# An antibody Fv at an arginine-bearing surface of At4g17700

An arginine projected from a helix near the amino terminus of the target, the uncharacterized Arabidopsis thaliana protein At4g17700, and both chains of the starting antibody Fv converged on it. All structures described here were computed, and every effect on binding is an estimate that was not tested by experiment.

Target sequence: MEEYEFLVRVREAGGFDIEHLMDTKPSSCVIGCREFDNNDDYNAHIVLFARMGIHKYNMIQGTNLQLSCVEKYNYRSPRVYSAFYITLIAKDPDACNSLVTFQTRVVEEGFNMTKLSCNIARPKPGPQENAALPRHSVDLEPVDVFYKGSLPEWPPEDAFNDNI

Starting Fv: VH: EVQLVESGGGVVQPGRSLRLSCSASGFRFSDEAMSWVRQAPGKGLEWVAYIKHEGSNKHYADSVKGRFTISRDNSKNTLFLQMDSLRPEDTGVYFCARERDYEWFDYWGQGTPVTVSS VL: DIQMTQSPSSLSASVGDRVTITCRASQGIYSYLTWYQQTPGKAPKLLIYDQSYLETGVPSRFSGSGSGTDYTFTISSLQPEDIATYYCQQYYNLPYTFGQGTKLQIT

In silico complex, binder last:
């Protein structure tokens, strides 16, 4: 299977739930699937990105969702950027601390110049199951303490959409 | 500042060849996938060819397969399109475009005109 | 190949009007769709990627929406500088394909 053909199947699945595709992944493909693990070198980065997605959603929707835990993430790292498709559990204090499965896509651009953008931030479409907390919940440090580059650029507020 | 400058267009008879060049600056050319896109006079856009950053993976529109060859020289920041066995329907403006590797075209050159007529 | 059909082919509107252009794909494209603006005699310019996200420097009067096979591009309040031809493009699968374009003019 050519790389772009595999990419089409990933796109058809929406990018977040692709574990069933990974046994067909070409060796040249730069897509990875990870369960969230506190021993992963990327743990702090992934939690930062998860908080960015929740924050952006809260700003646009006027909500107060809080990160409970990260479940998993997928990434695509071509030479010029890395895109992260993160599945997490958010808690809604304004709805009796109910839990919601939440999806966010964060793009990191430039190896020597860090620019982050978040272009998907939404509750997972379709029926929500009650989610259990993953074993590896972490508290995130403030963005400017953890993140050594410029603060993330946000798209214009009207760029958020109804295409969940 | 990203710049893409096409050259090598002209007027040729059917069955002849042209070689288009695109000079790139303002970004790391060797990291980016590139495409050629054409526009017939008064018509819409048609994707022609794709080349991956390292130059080995290439794709072509069916209308140009076997006649056109995309290539790149990363040491000179230059993209090429060799157009052989040209036909009147190949007439149009040819744009060099940077793409986000199988995604959208974020920067375009101004285009170079190609006219194939007897 | 995925065919992209734009509607309308041409459109005249007044400054301040709300303008809507639709793009229909011959199959589902899962929001892998982009909108370009092309002013006469110039190269296309990226406006909207991933169906609804504005490129840097694009005014907020531009927006995109849709899902499945049906996508919409909107200018909320038409300005004189918006005279152009607008194209949708799918990038779900190769070959990349464009709509035929919508020519927008001011009355």
């Amino acid at each position: 299977m050519e790389e772009y053909e595999f990419l089409v199947r990933v796109r058809e699945a929406g990018g977040f739930d692709i574990e069933h595709l990974m046994d067909t992944k070409p060796s040249s493909c730069v897509i990875g699937c990870r369960e969230f693990d506190n021993n992963d070198d990327y743990n702090a980065h992934i939690v930062l990105f998860a908080r960015m997605g929740i924050h952006k959603y809260n700003m646009i929707q006027g909500t107060n969702l809080q990160l409970s835990c990260v479940e998993k993430y997928n990434y695509r790292s071509p030479r010029v950027y890395s895109a992260f498709y993160i599945t997490l559990i958010a808690k809604d204090p304004d709805a009796c601390n109910s839990l919601v499965t939440f999806q966010t896509r964060v793009v990191e651009e430039g190896f020597n110049m860090t620019k982050l953008s978040c272009n998907i931030a939404r509750p997972k479409p379709g029926p929500q199951e009650n989610a259990a907390l993953p074993r590896h919940s972490v508290d995130l440090e403030p963005v400017d303490v953890f993140y050594k580059g410029s603060l993330p650029e946000w798209p214009p507020e009207d760029a958020f959409n109804d295409n969940i | 500042e990203v710049q893409l400058v096409e050259s090598g267009g002209g007027v040729v008879q059917p069955g002849r060849s042209l070689r288009l060049s695109c000079s790139a600056s303002g970004f790391r050319f060797s990291d980016e996938a590139m495409s050629w896109v054409r526009q017939a006079p008064g018509k819409g856009l048609e994707w022609v060819a794709y080349i991956k950053h390292e130059g080995s993976n290439k794709h072509y529109a069916d209308s140009v397969k076997g006649r056109f060859t995309i290539s790149r020289d990363n040491s000179k920041n230059t993209l090429f399109l060799q157009m052989d066995s040209l036909r009147p329907e190949d007439t149009g403006v040819y744009f060099c475009a940077r793409e986000r590797d199988y995604e959208w075209f974020d920067y375009w050159g101004q285009g170079t005109p190609v006219t194939v007529s007897s | 190949d995925i065919q992209m059909t734009q509607s309308p082919s041409s459109l005249s509107a007044s400054v301040g009007d709300r303008v809507t252009i639709t793009c229909r794909a011959s199959q589902g494209i899962y929001s892998y769709l982009t909108w370009y603006q092309q002013t006469p005699g110039k190269a296309p310019k990226l406006l909207i990627y991933d169906q609804s996200y504005l490129e840097t420097g694009v005014p907020s009067r531009f927006s995109g929406s849709g899902s499945g096979t049906d996508y919409t591009f909107t200018i909320s309040s038409l300005q004189p500088e918006d005279i152009a031809t607008y194209y949708c493009q799918q990038y779900y699968n190769l070959p990349y394909t464009f709509g035929q374009g919508t020519k927008l003019q001011i009355t």

Numbering runs sequentially along each chain rather than by an antibody convention. The arginine, target Arg11, met heavy-chain Tyr102 and Glu103 and light-chain Tyr32, Tyr91 and Tyr92. Each step below was made on the best design so far, the incumbent, and judged against it.

## 1. Heavy-chain position 59

Tryptophan was put in place of heavy-chain His59, a CDR-H2 residue that lay against target Tyr4. The calculation strongly disfavored it, and the starting design remained the incumbent. No reliable binding geometry emerged, so there were no contacts to explain the result.

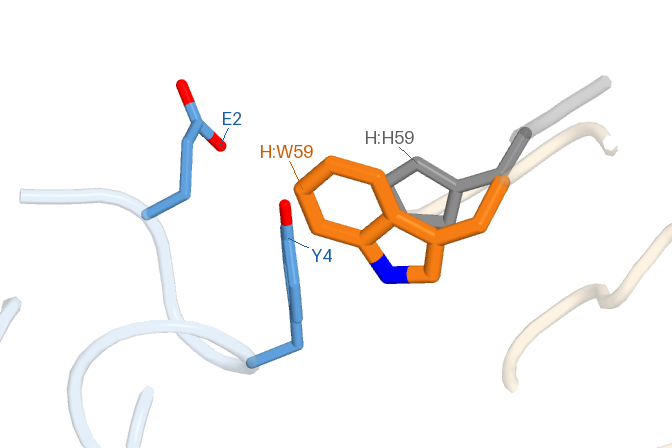
Tryptophan (orange) in place of heavy-chain His59 (gray), with target Glu2 and Tyr4 (blue). These views use one predicted model apiece and draw its polar contacts as dashes; a bond that most other predictions lack is treated as absent in the text.

## 2. Heavy-chain position 32

In CDR-H1, leucine took the place of heavy-chain Glu32, which rested on target Val80. The prediction was essentially unchanged, and the incumbent stayed. Leucine kept the valine contact, while gains elsewhere came with losses, including the salt bridge from heavy-chain Glu103 to target Arg11. Simply removing a charge beside the nonpolar valine apparently offered little.

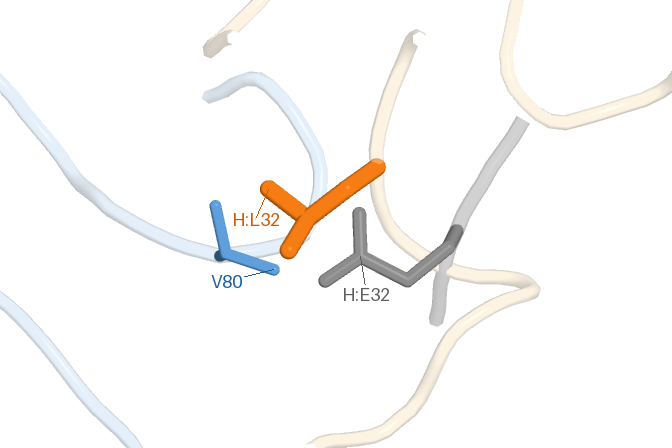
Leucine in place of heavy-chain Glu32, with target Val80.

## 3. Heavy-chain position 32

Tryptophan was next tried in place of heavy-chain Glu32, against the same target Val80. It came out far ahead in the prediction and became the incumbent. The indole also lay on Val80, but the pose shifted, and heavy-chain Glu103 again lost its salt bridge to target Arg11. Since leucine had made no difference, the benefit probably came from the broad ring or the repositioning, rather than from hydrophobicity alone.

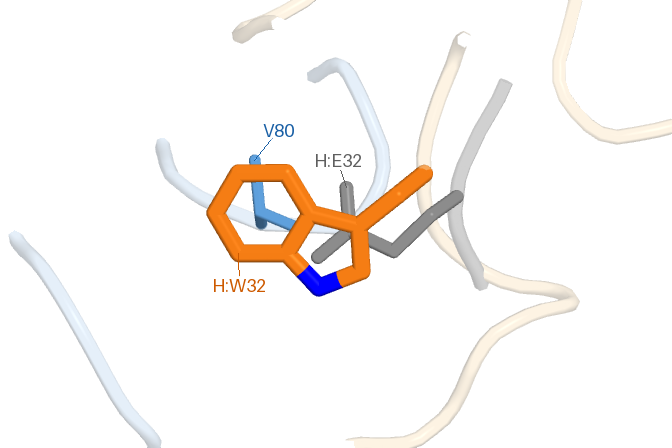
Tryptophan in place of heavy-chain Glu32, with target Val80.

## 4. Heavy-chain position 32 and light-chain position 94

This step combined leucine in place of heavy-chain Trp32, on target Val80, with phenylalanine in place of light-chain Leu94, which met target Tyr4 from CDR-L3 through packing and a backbone hydrogen bond. The pair was predicted to destabilize the complex severely and was dropped. The Fv could not be placed with confidence. Losing the indole probably contributed, but the part played by phenylalanine could not be separated.

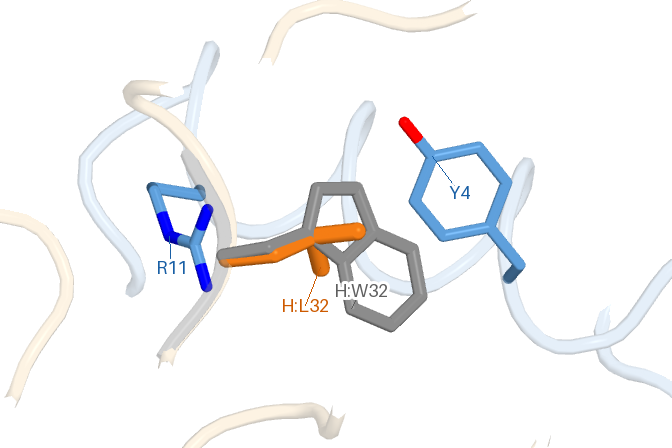
Leucine in place of heavy-chain Trp32, with the earlier binder overlaid on the new pose and target Tyr4 and Arg11 drawn.

## 5. Heavy-chain positions 32 and 59

Valine in place of heavy-chain Trp32, the partner of target Val80, accompanied lysine in place of heavy-chain His59, which now only grazed target Tyr4. The modelled interaction got weaker, and neither was kept. Valine still touched Val80, and lysine formed a salt bridge with target Glu2, but heavy-chain Arg28 approached the like charge of target Arg79. The new ion pair may have been outweighed by that repulsion and the missing indole.

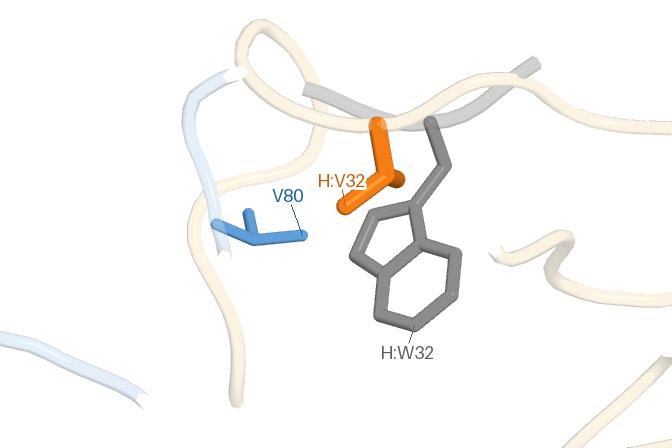
Valine in place of heavy-chain Trp32, with target Val80.

## 6. Heavy-chain positions 32 and 59

The same sites, facing target Val80 and Tyr4, received methionine in place of heavy-chain Trp32 and tryptophan in place of heavy-chain His59. This variant came out behind in the prediction, leaving the incumbent standing. The new tryptophan lay against target Glu2 and Tyr4, but methionine scarcely reached Val80, and heavy-chain contacts with target Arg76, Pro78 and Arg79 were lost. A looser hold on that stretch was a plausible cause, although neither substitution could be blamed alone.

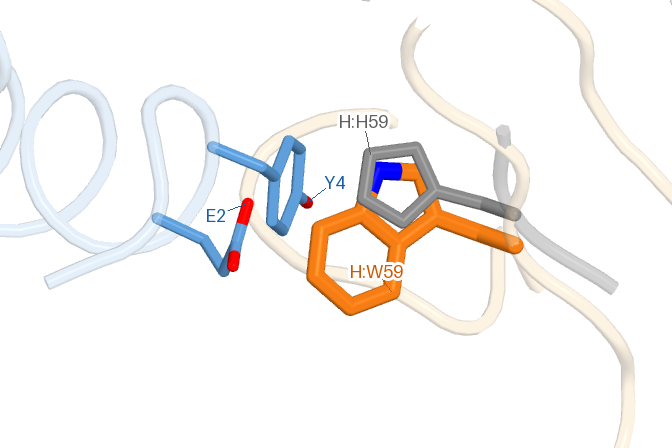
Tryptophan in place of heavy-chain His59, with target Glu2 and Tyr4.

## 7. Heavy-chain position 59 and light-chain position 31

Tyrosine in place of heavy-chain His59, at the edge of target Tyr4, was paired with glutamate in place of light-chain Ser31, a CDR-L1 residue that brushed target Leu133 and Pro134. The calculation favored the pair, and both entered the incumbent.

Tyrosine lay against target Glu2 and Tyr4 and hydrogen-bonded to Glu2. Glutamate extended along target Pro134, Arg135 and His136, hydrogen-bonding to the backbone of the latter two. Each longer side chain seemed to turn a marginal contact into a fuller one, but their shares of the gain remained unknown.

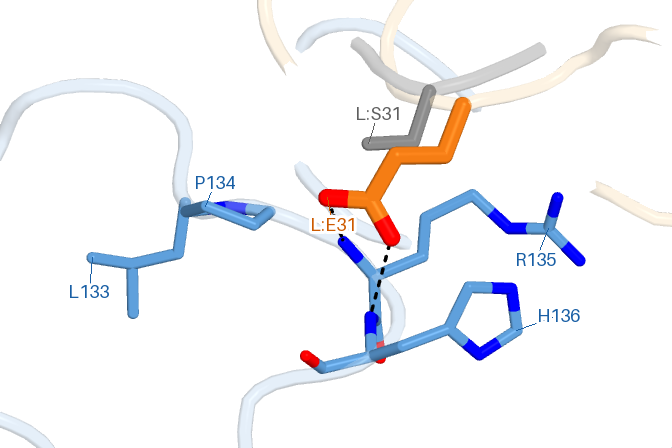
Glutamate in place of light-chain Ser31, with target Leu133, Pro134, Arg135 and His136.

## 8. Heavy-chain position 53

Phenylalanine was put in place of heavy-chain His53, which leaned on target Arg79 from CDR-H2. The prediction stayed about level, so histidine was retained. The phenyl ring reached target Pro78 as well as Arg79. Heavy-chain Ser30 gained a backbone hydrogen bond with that arginine while heavy-chain Asp31 lost its salt bridge to it, and these changes may have cancelled.

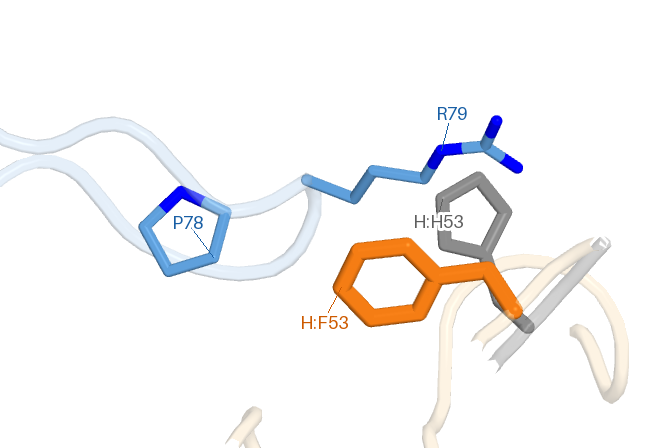
Phenylalanine in place of heavy-chain His53, with target Pro78 and Arg79.

## 9. Heavy-chain position 53

Tryptophan in place of heavy-chain His53 brought a larger ring to the contact with target Arg79. The modelled interaction hardly changed, and the incumbent held. Like phenylalanine, the indole covered target Pro78 and Arg79, suggesting that extra ring area found little more to engage.

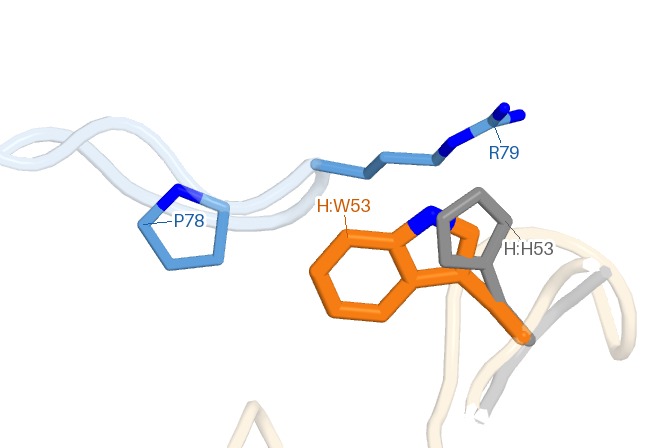
Tryptophan in place of heavy-chain His53, with target Pro78 and Arg79.

## 10. Heavy-chain position 101

In CDR-H3, glutamate took the place of heavy-chain Asp101. The aspartate had made a salt bridge and a backbone hydrogen bond with target Arg76, touched target Pro78 and sat near the like-charged target Glu3. The substitution was expected neither to help nor to hurt and was not kept. The longer acid remained near Glu3 and lost its salt bridge, but heavy-chain Glu103 paired with target Arg76 instead, perhaps compensating.

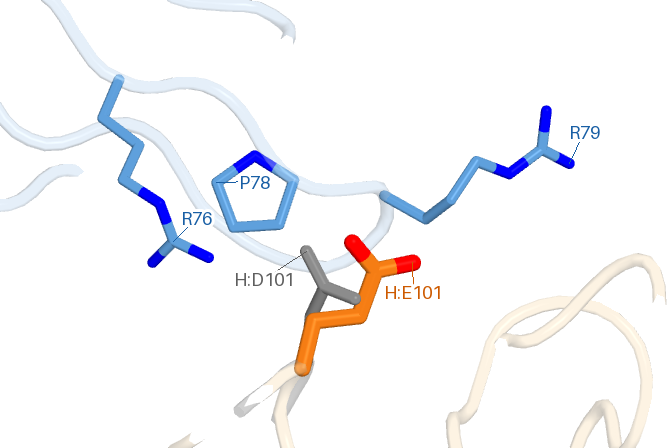
Glutamate in place of heavy-chain Asp101, with target Arg76, Pro78 and Arg79.

## 11. Heavy-chain position 53

Tyrosine was put in place of heavy-chain His53, beside target Arg79. It came out slightly ahead in the prediction and joined the incumbent. Like phenylalanine, it covered target Pro78 and Arg79, with the same exchange of a salt bridge for a backbone hydrogen bond. As with tryptophan, heavy-chain Tyr59 gained a hydrogen bond to the backbone of target Glu3. Having both bonds may have tipped the balance, although the contacts did not clearly explain so small a margin.

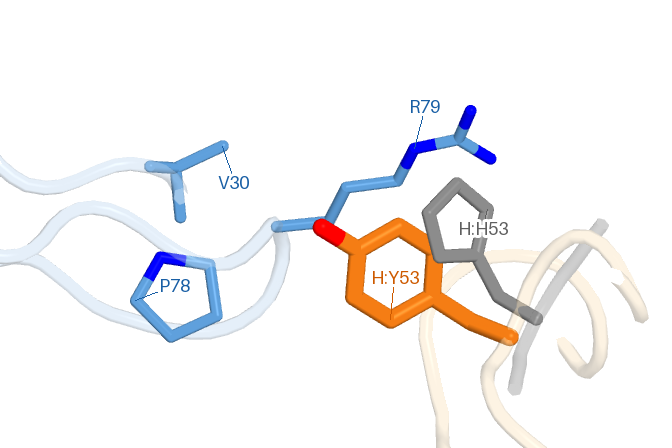
Tyrosine in place of heavy-chain His53, with target Val30, Pro78 and Arg79.

## 12. Light-chain position 53

Asparagine took the place of light-chain Tyr53, a CDR-L2 residue resting on target Asn119. The calculation mildly disfavored it, and tyrosine stayed. Asparagine hydrogen-bonded to target Ser137 instead, while light-chain Glu31 lost part of its hold on target Pro134 and Arg135. The new polar contact apparently did not quite repay the lost packing.

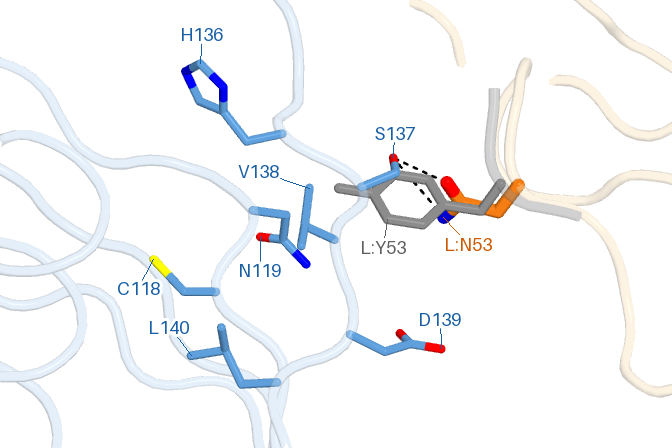
Asparagine in place of light-chain Tyr53, with target residues including Asn119, His136 and Ser137.

## 13. Heavy-chain position 103

Tyrosine was tried in place of heavy-chain Glu103, which touched and hydrogen-bonded to target Tyr81 from CDR-H3. The substitution was expected to hurt and was set aside. The ring lay against target Arg11 and Tyr81 without that hydrogen bond, and heavy-chain Trp32 lost contact with target Val80. The added bulk probably disturbed the seating of neighboring heavy-chain residues.

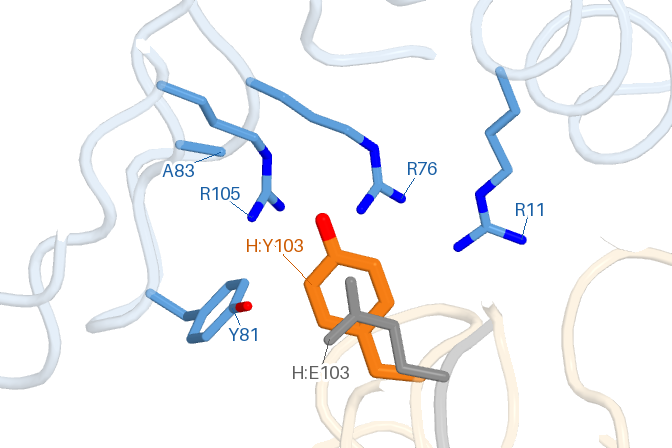
Tyrosine in place of heavy-chain Glu103, with target residues including Arg11, Arg76 and Tyr81.

## 14. Light-chain position 93

Phenylalanine was put in place of light-chain Asn93, which touched target Val8 from CDR-L3. It was predicted to destabilize the complex, so the incumbent remained. The ring reached target Tyr4 as well as Val8, but heavy-chain Tyr59 lost contacts with target Glu2 and Glu3, and light-chain Tyr30 left target Glu12. Fitting a ring there may have displaced the Fv along the helix.

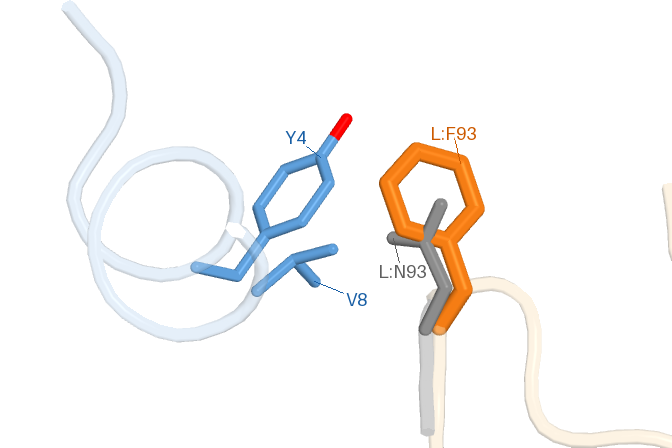
Phenylalanine in place of light-chain Asn93, with target Tyr4 and Val8.

## What the target favored

The best design was the incumbent from step 11, carrying heavy-chain Trp32, Tyr53 and Tyr59 and light-chain Glu31. It came out far ahead of the start in the prediction, with a confidently modelled interface.

Final Fv: VH: EVQLVESGGGVVQPGRSLRLSCSASGFRFSDWAMSWVRQAPGKGLEWVAYIKYEGSNKYYADSVKGRFTISRDNSKNTLFLQMDSLRPEDTGVYFCARERDYEWFDYWGQGTPVTVSS VL: DIQMTQSPSSLSASVGDRVTITCRASQGIYEYLTWYQQTPGKAPKLLIYDQSYLETGVPSRFSGSGSGTDYTFTISSLQPEDIATYYCQQYYNLPYTFGQGTKLQIT

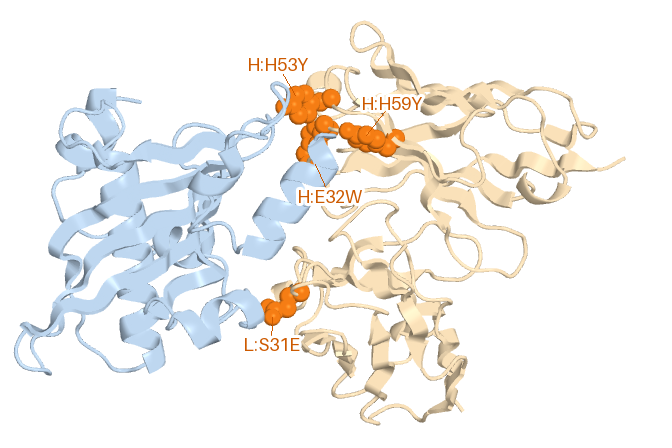
The final complex, with the target pale blue, the binder pale orange and the side chains that differed from the start as orange spheres.

The predictions most clearly favored tryptophan at heavy-chain position 32, against target Val80. They also favored, as a pair, a hydrogen-bonding ring at heavy-chain position 59 for target Glu2 and Tyr4, and glutamate at light-chain position 31 for the backbone of target Arg135 and His136. Heavy-chain position 53 accepted several aromatic residues beside target Pro78 and Arg79, with a slight preference for tyrosine. Tyrosines from both chains surrounded target Arg11, though these were never varied.

Either acid served at heavy-chain position 101, near target Arg76. The calculations argued against smaller side chains at heavy-chain position 32, tryptophan at heavy-chain position 59, tyrosine in place of heavy-chain Glu103, phenylalanine in place of light-chain Asn93 and, mildly, asparagine in place of light-chain Tyr53. A larger ring often reached more of the target, but it tended to be disfavored when its neighbors lost their hold on target Val80 or the amino-terminal helix.